Researcher: The target is a molybdopterin-guanine dinucleotide biosynthesis protein B (MobB) domain-containing protein from the Bacteroidota/Chlorobiota group.

Target sequence: MKNLLIIGGAARNVGKTTFIENIIRKFSTSHKIVSIKIKTIYPNDYFFHGKDVNPLSKSEPYRITEIKKEDFKSDSGRMLNAGAYKVYKIKTKAEQLLNAFNNCLSDIGENVVIICETNSLRGFVRPALYLFIKMNDIDEMKQSAKKLCKFADKIILSNGEKHDFDFNNLNIQNNSWQIKKNRI

Starting minibinder: MSEWEEFQELYRYRQEQYAEMLAEALRSGNAEAARRALQLLRSLKAAYLRPKSGGSDDFSSSDFSDDQ

Backbone model:
Amino acid sequence: MKNLLIIGGAARNVGKTTFIENIIRKFSTSHKIVSIKIKTIYPNDYFFHGKDVNPLSKSEPYRITEIKKEDFKSDSGRMLNAGAYKVYKIKTKAEQLLNAFNNCLSDIGENVVIICETNSLRGFVRPALYLFIKMNDIDEMKQSAKKLCKFADKIILSNGEKHDFDFNNLNIQNNSWQIKKNRI
Amino acid sequence: MSEWEEFQELYRYRQEQYAEMLAEALRSGNAEAARRALQLLRSLKAAYLRPKSGGSDDFSSSDFSDDQ
């Protein structure tokens, strides 16, 4: 998918929201950007994380929510404030990931570019770019994150607020995400 | 890394991920989690080897794309 940028990360404090927000601000005046955040529910997630405030029901394979301009302080609301054309949250059972993603795509329209915040989608869909954000000072990652980061087109170091990435190296040409291979 | 090598590594990674979830569910006696982990392992075959005999050695979005 030429129009797909996937943003993955090792931990929740790597500043993924700020990173994506900066990309949206850079390109939103010239391109229709759709922002998608995927939360994947694995078989043992309820076993270890019993604090999901809005869990999927047994009959609900996935939930796609389009974010409207009523919540400017949430991570998804920040994407709209940055100039995103549309913003979606996907909560999906792992076995339904592709169905959920493809259903979301049917609603985004034409001539768009996509930024997807996910680790789970990599491997089922091939993006134009896969960027992986990790903490600068942390050598330990989840084993799953370690295996995924080697498929990244670029690994980005973070201190939680700032990233070792020059956004001038990122470009969109013919609705295709591209990265300049500069010496950094 | 070639697209074929990338495809094989990602398929193996997913197999290992789901097999570990199955093993953990069995150790904890969680029958529902074990059933879902088995379903994931079966669905992985369909997602990666679906086209036909010989399989796809092109791990491209065209196999899963909505691009018509």
């Amino acid at each position: 998918m030429k129009n797909l940028l996937i943003i993955g990360g090792a931990a929740r404090n790597v500043g993924k929201t700020t990173f994506i927000e900066n990309i949206i601000r850079k390109f939103s005046t010239s391109h229709k950007i759709v922002s998608i955040k995927i939360k994947t529910i694995y078989p043992n997630d309820y076993f270890f994380h019993g604090k999901d405030v809005n869990p999927l029901s047994k009959s609900e394979p996935y939930r796609i929510t389009e974010i409207k301009k009523e919540d400017f302080k949430s991570d998804s609301g920040r994407m709209l404030n940055a100039g995103a054309y549309k913003v979606y949250k996907i909560k999906t059972k792992a076995e339904q990931l592709l169905n959920a993603f493809n259903n979301c795509l049917s609603d985004i329209g034409e001539n768009v570019v996509i930024i997807c915040e996910t680790n789970s989608l990599r491997g089922f869909v091939r993006p134009a770019l896969y960027l992986f954000i990790k903490m600068n000072d942390i050598d330990e990652m989840k084993q799953s994150a370690k295996k995924l980061c080697k498929f990244a087109d670029k690994i980005i170091l973070s201190n939680g607020e700032k990233h070792d990435f020059d956004f001038n190296n990122l470009n969109i040409q013919n609705n295709s995400w591209q990265i300049k291979k500069n010496r950094i | 890394m070639s697209e074929w090598e990338e495809f094989q590594e990602l398929y193996r990674y997913r197999q290992e991920q789901y097999a570990e979830m199955l093993a953990e569910a069995l150790r904890s006696g969680n029958a529902e989690a074990a059933r879902r982990a088995l379903q994931l392992l079966r669905s992985l075959k369909a997602a990666y080897l679906r086209p036909k005999s010989g399989g796809s050695d092109d791990f491209s979005s065209s196999d899963f794309s909505d691009d018509q």

Modeller: Every structure and outcome here is a prediction, untested by experiment.

Researcher: What does F7D do in the binder's first helix?

Modeller: Phe7 has no consistent contact with the target, yet the mutant ranks worse than the starting design, which remains the reference. No reliable binding pose emerges, and the contacts don't explain why.

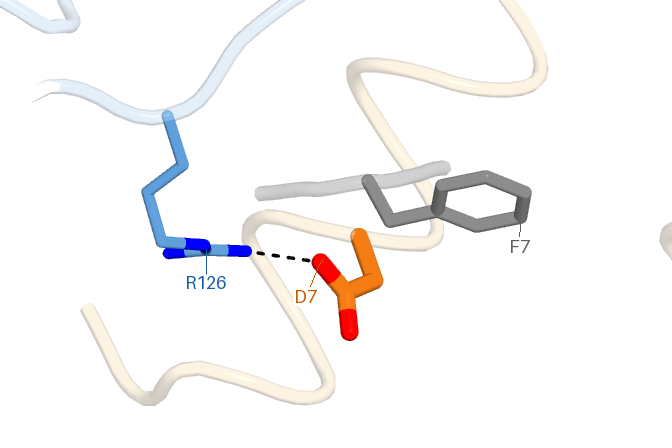
F7D near target Arg126, with the old side chain gray, the new one orange and the target blue. Here and below, any dashes link polar atoms that lie close in one sampled model; some don't hold up in repeat predictions, and the text doesn't count them.

Researcher: And E9I/A47L?

Modeller: Binder Glu9 forms a salt bridge with target Lys150 and lies against Phe151, while Ala47, in the binder's second helix, has no regular partner. The pair is computed to be unfavorable, with an uncertain pose. Losing the charge pairing may matter, but either mutation could be responsible.

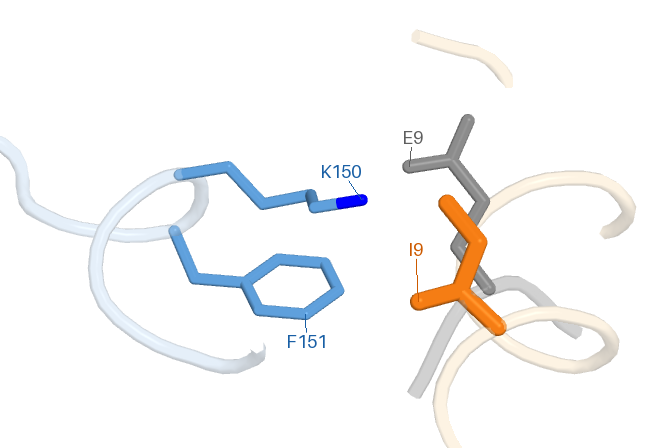
E9I with target Lys150 and Phe151.

Researcher: What about Q39H, in the second helix?

Modeller: Gln39 only grazes target Glu95. The mutant ranks about level with the reference and is not kept. Histidine grazes the same residue, so this position probably contributes little.

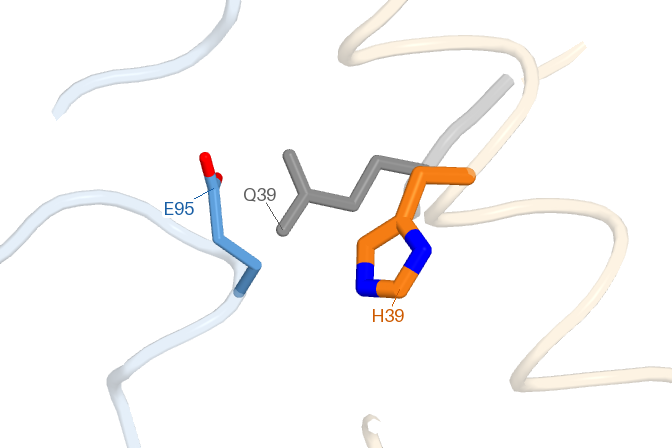
Q39H beside target Glu95.

Researcher: How does F59Y fare in the third helix?

Modeller: Phe59 rests on target Gly123 and Phe124. The ranking is essentially unchanged, so the reference stays. Tyrosine holds no lasting contact, which suggests those interactions are dispensable.

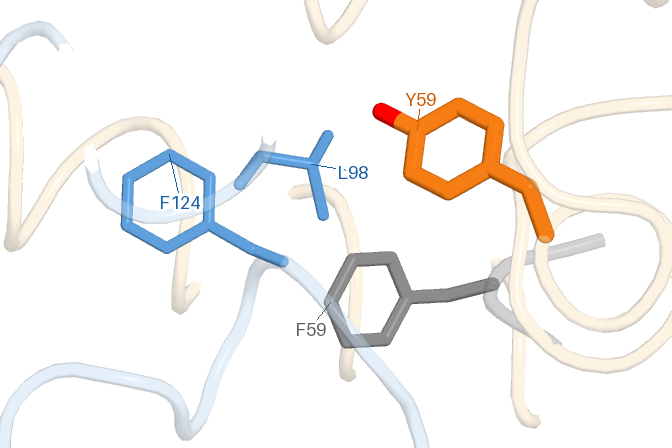
F59Y with target Leu98 and Phe124, the old binder overlaid on the new pose.

Researcher: And F59N, which removes that ring from Gly123 and Phe124 altogether?

Modeller: It is also roughly neutral and is not kept. The binder shifts, and asparagine just brushes target Ser120. Apparently position 59 needs no aromatic ring.

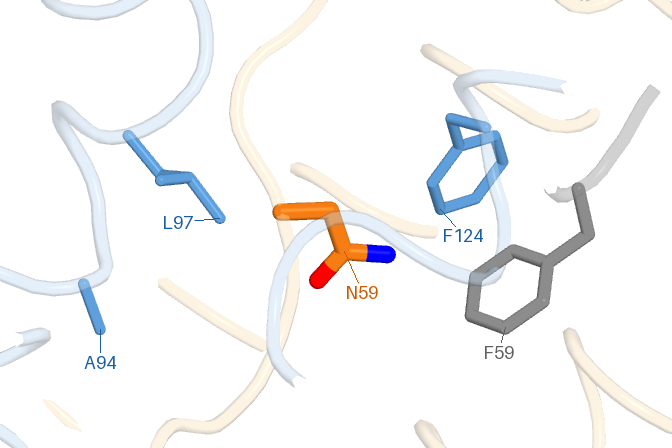
F59N with target Ala94, Leu97 and Phe124, the old binder overlaid on the new pose.

Researcher: What happens with L40K?

Modeller: Leu40, in the second helix, nestles against target Pro43, Ala94 and Glu95. The mutation is computed to be unfavorable and is dropped. The binder cannot be placed confidently. Although Glu95 offers an opposite charge, burying lysine beside proline and alanine probably costs more than a salt bridge could repay.

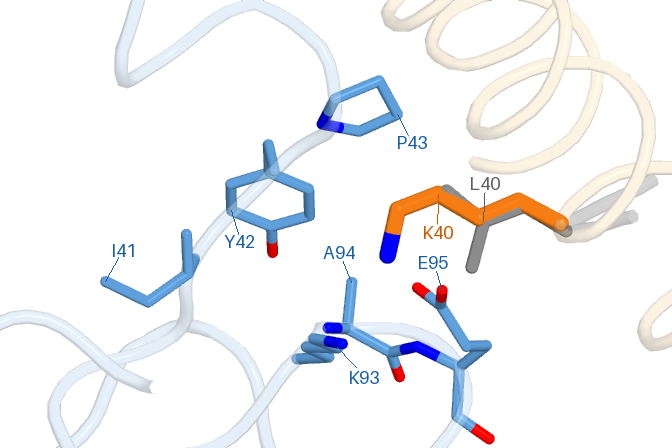
L40K overlaid on the earlier pose, near target Pro43, Ala94 and Glu95.

Researcher: What about R14F, in the first helix?

Modeller: Arg14 hydrogen-bonds to the backbone of target Ser120 and Arg122, and leans on Ser120 and Phe124. This mutant ranks far better and becomes the reference. In a shifted pose, Phe14 fits against target Arg122, Gly123 and Leu148. Binder Glu16 loses its salt bridge to target Lys147, and binder Met21 leaves target Pro43. The likely gain is a nonpolar ring that reaches Leu148 and avoids placing a positive charge beside Arg122.

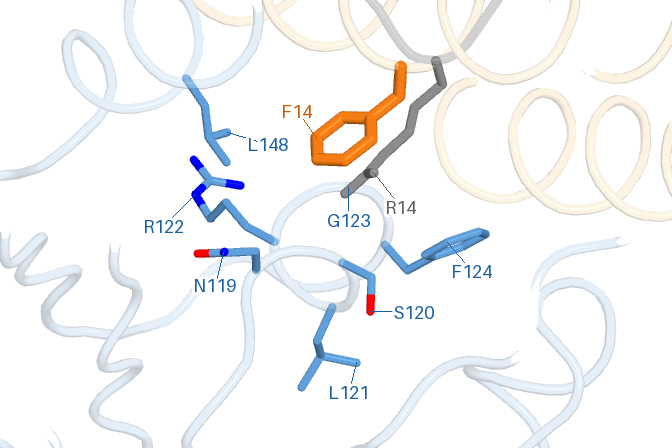
R14F among target Ser120, Arg122, Gly123, Phe124 and Leu148.

Researcher: How does L40P/L44V compare with that reference?

Modeller: Both leucines are in the second helix, Leu40 touching target Ala94 and Glu95, and Leu44 touching target Phe124. The pair ranks far worse and is discarded. No dependable pose remains. Proline probably disrupts the helix, and valine may fall short of Phe124, but their effects cannot be separated.

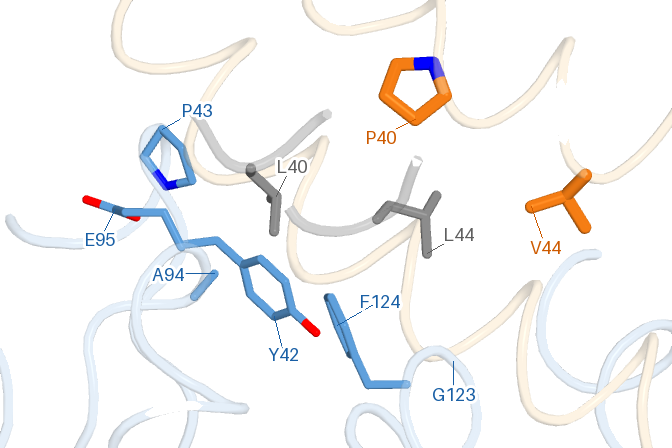
L40P/L44V overlaid on the earlier pose, with target Ala94, Glu95 and Phe124.

Researcher: And Y13R?

Modeller: Tyr13, in the first helix, hydrogen-bonds to the backbone of target Ser144 and lies along Ser144, Lys147 and Leu148. Arginine is computed to be strongly unfavorable, so tyrosine stays. The mutant's placement is uncertain. It plausibly loses the ring's fit against this target helix while bringing a like charge toward Lys147.

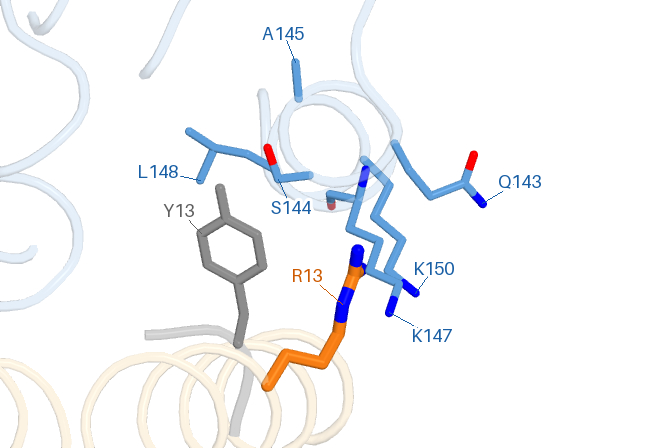
Y13R overlaid on the earlier pose, with target Ser144, Lys147 and Leu148.

Researcher: What does L44F do where the binder's leucine meets target Phe124?

Modeller: It ranks worse and is not kept. Phe44 touches both Gly123 and Phe124 on the target, but the pose moves. The bulkier ring may push the binder out of a better overall fit.

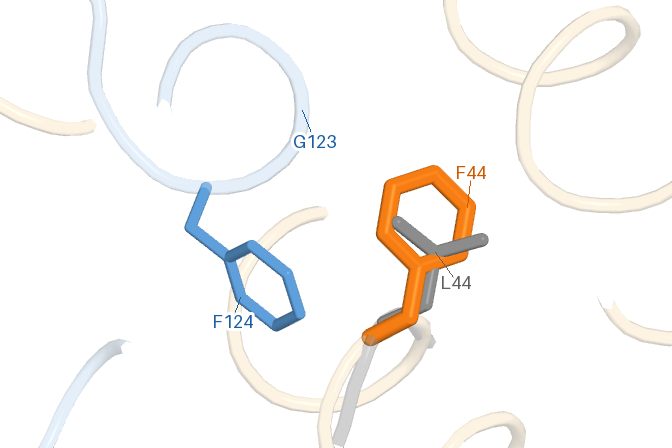
L44F beside target Gly123 and Phe124.

Researcher: What about E20R/R36Y?

Modeller: Glu20, in the first helix, has no stable target contact. Arg36, in the second, forms a salt bridge with target Glu95, hydrogen-bonds to the Ile41 backbone, and lies against Pro43, Lys93 and Glu95. The mutant ranks far worse, and the reference stands. There is no trustworthy pose. Losing the arginine's network is the likelier cause, though neither mutation appears alone.

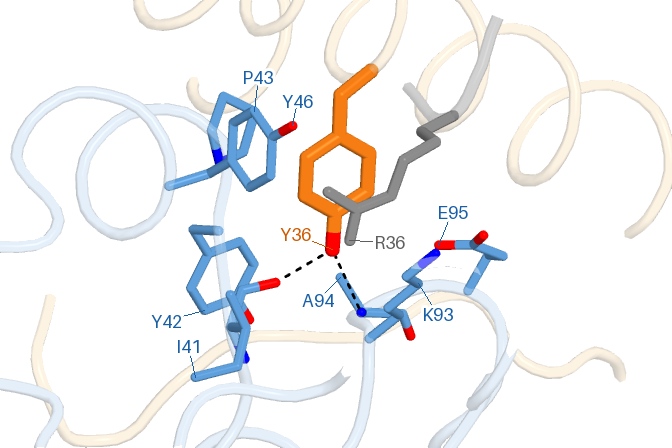
R36Y with target Ile41, Pro43, Lys93 and Glu95.

Researcher: And A47D?

Modeller: In the current reference, binder Ala47 sits against target Phe124. Aspartate is computed to be strongly unfavorable and is dropped. It still touches Phe124, and in the shifted pose binder Phe14 reaches target Ser120 while binder Glu16 regains its bridge to target Lys147. Those gains probably cannot offset stripping water from a carboxylate beside an aromatic ring.

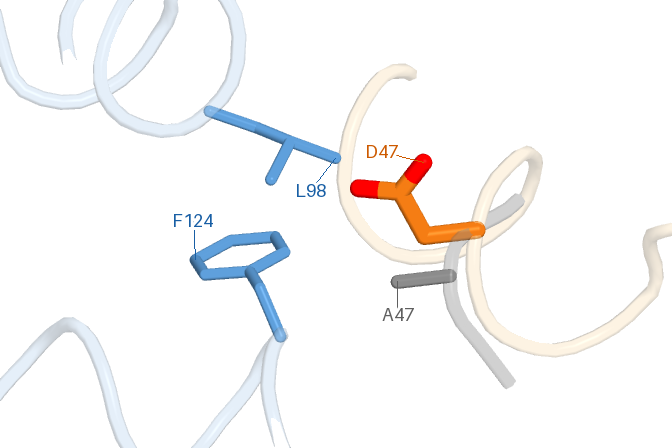
A47D with target Leu98 and Phe124.

Researcher: What does the charge reversal E9R do?

Modeller: Binder Glu9 still pairs with target Lys150 and touches Phe151. The mutant ranks worse, so glutamate stays. Arg9 keeps the Phe151 contact, but the salt bridge disappears and the pose changes. Together with E9I/A47L, this suggests an acid suits the neighborhood of Lys150.

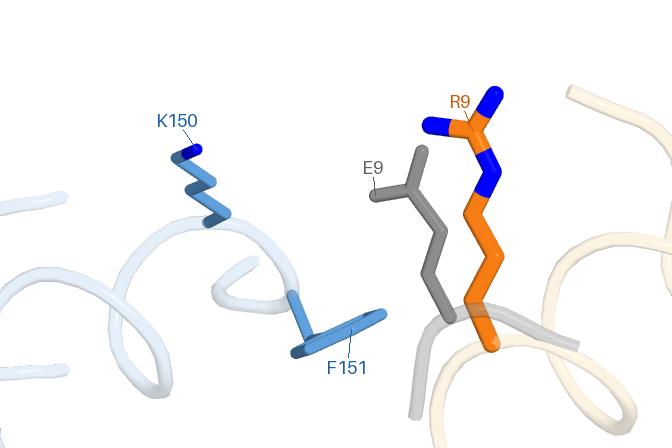
E9R with target Lys150 and Phe151.

Researcher: How about S2T/L10V?

Modeller: Ser2, in the binder's opening loop, has no steady partner. Leu10, in the first helix, contacts target Arg122 and Phe151. The pair ranks better and becomes the reference. Thr2 remains unengaged, and Val10 keeps the same partners. As the pose adjusts, binder Tyr13, Phe14 and Leu44 gain contact with target Phe151, Ser120 and Gly123, respectively. The smaller valine may let its neighbors settle closer, though a contribution from Thr2 cannot be excluded.

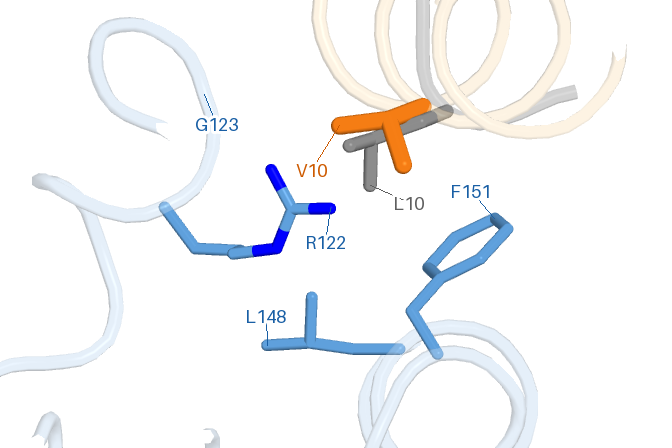
L10V among target Arg122, Gly123, Leu148 and Phe151.

Researcher: What does F7D do on this reference?

Modeller: Phe7 again has no consistent target contact. Here the mutation is computed to be favorable and is kept. Asp7 forms salt bridges with target Arg122 and Arg126. Binder Glu3 trades its Arg126 salt bridge for a backbone hydrogen bond, binder Glu6 loses its bridge to Arg122, and binder Tyr48 loses its hydrogen bond to the target's Gly123 backbone. Since F7D ranks worse in the starting design, the intervening mutations probably position the helix so that aspartate can reach both arginines.

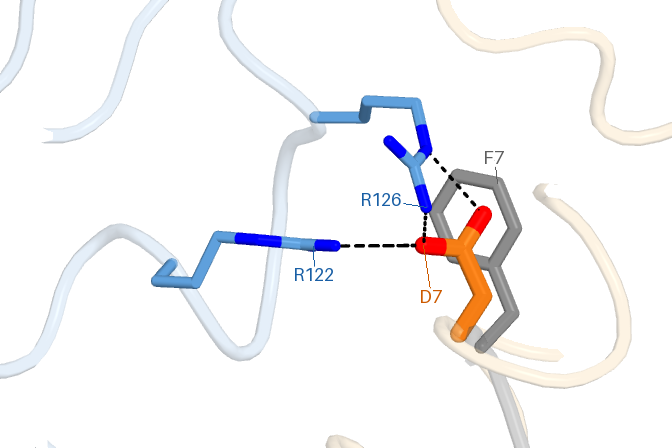
F7D with target Arg122 and Arg126.

Researcher: Which design is best overall?

Modeller: The one carrying S2T/F7D/L10V/R14F. It ranks far better than the start, and its interface is predicted with confidence.

Final sequence: MTEWEEDQEVYRYFQEQYAEMLAEALRSGNAEAARRALQLLRSLKAAYLRPKSGGSDDFSSSDFSDDQ

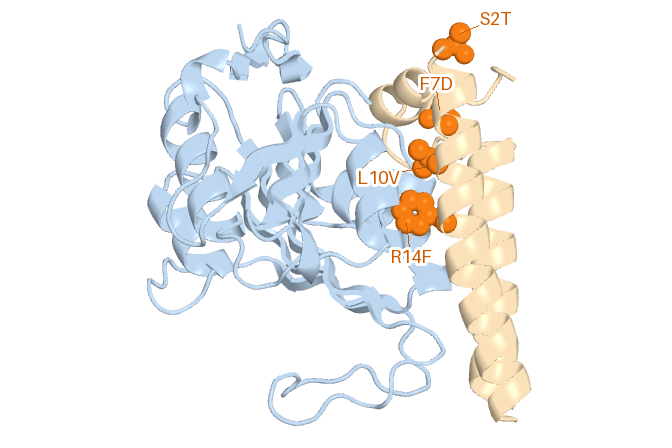
The final complex, with the target pale blue, the binder pale orange and the side chains changed by S2T/F7D/L10V/R14F as orange spheres.

Researcher: So what does this target want from a binder?

Modeller: On the binder's first helix, the predictions favor aromatic rings at positions 13 and 14: tyrosine along target Ser144, Lys147 and Leu148, and phenylalanine between the Ser120 to Gly123 stretch and Leu148. A compact nonpolar residue at binder position 10 appears to suit target Phe151, though valine is only seen together with Thr2. Acids at binder positions 6 and 7 complement the target's Arg122 and Arg126 patch, with Asp7 helping only once the other mutations are present. Binder Glu9 is worth keeping, even though its bridge to target Lys150 is absent from the final model.

On the second helix, they favor keeping Arg36 against target Glu95 and the Ile41 and Tyr42 backbone, Leu40 against target Pro43 and Ala94, and modestly sized nonpolar residues at 44 and 47 against target Phe124. Binder positions 39 and 59 tolerate the substitutions tried.

The predictions argue against positive charge at binder positions 9, 13, 14 and 40, an acid at 47, a bulky ring at 44 and, probably, proline within the second helix. They favor side chains that match the local surface, even at the cost of a salt bridge elsewhere.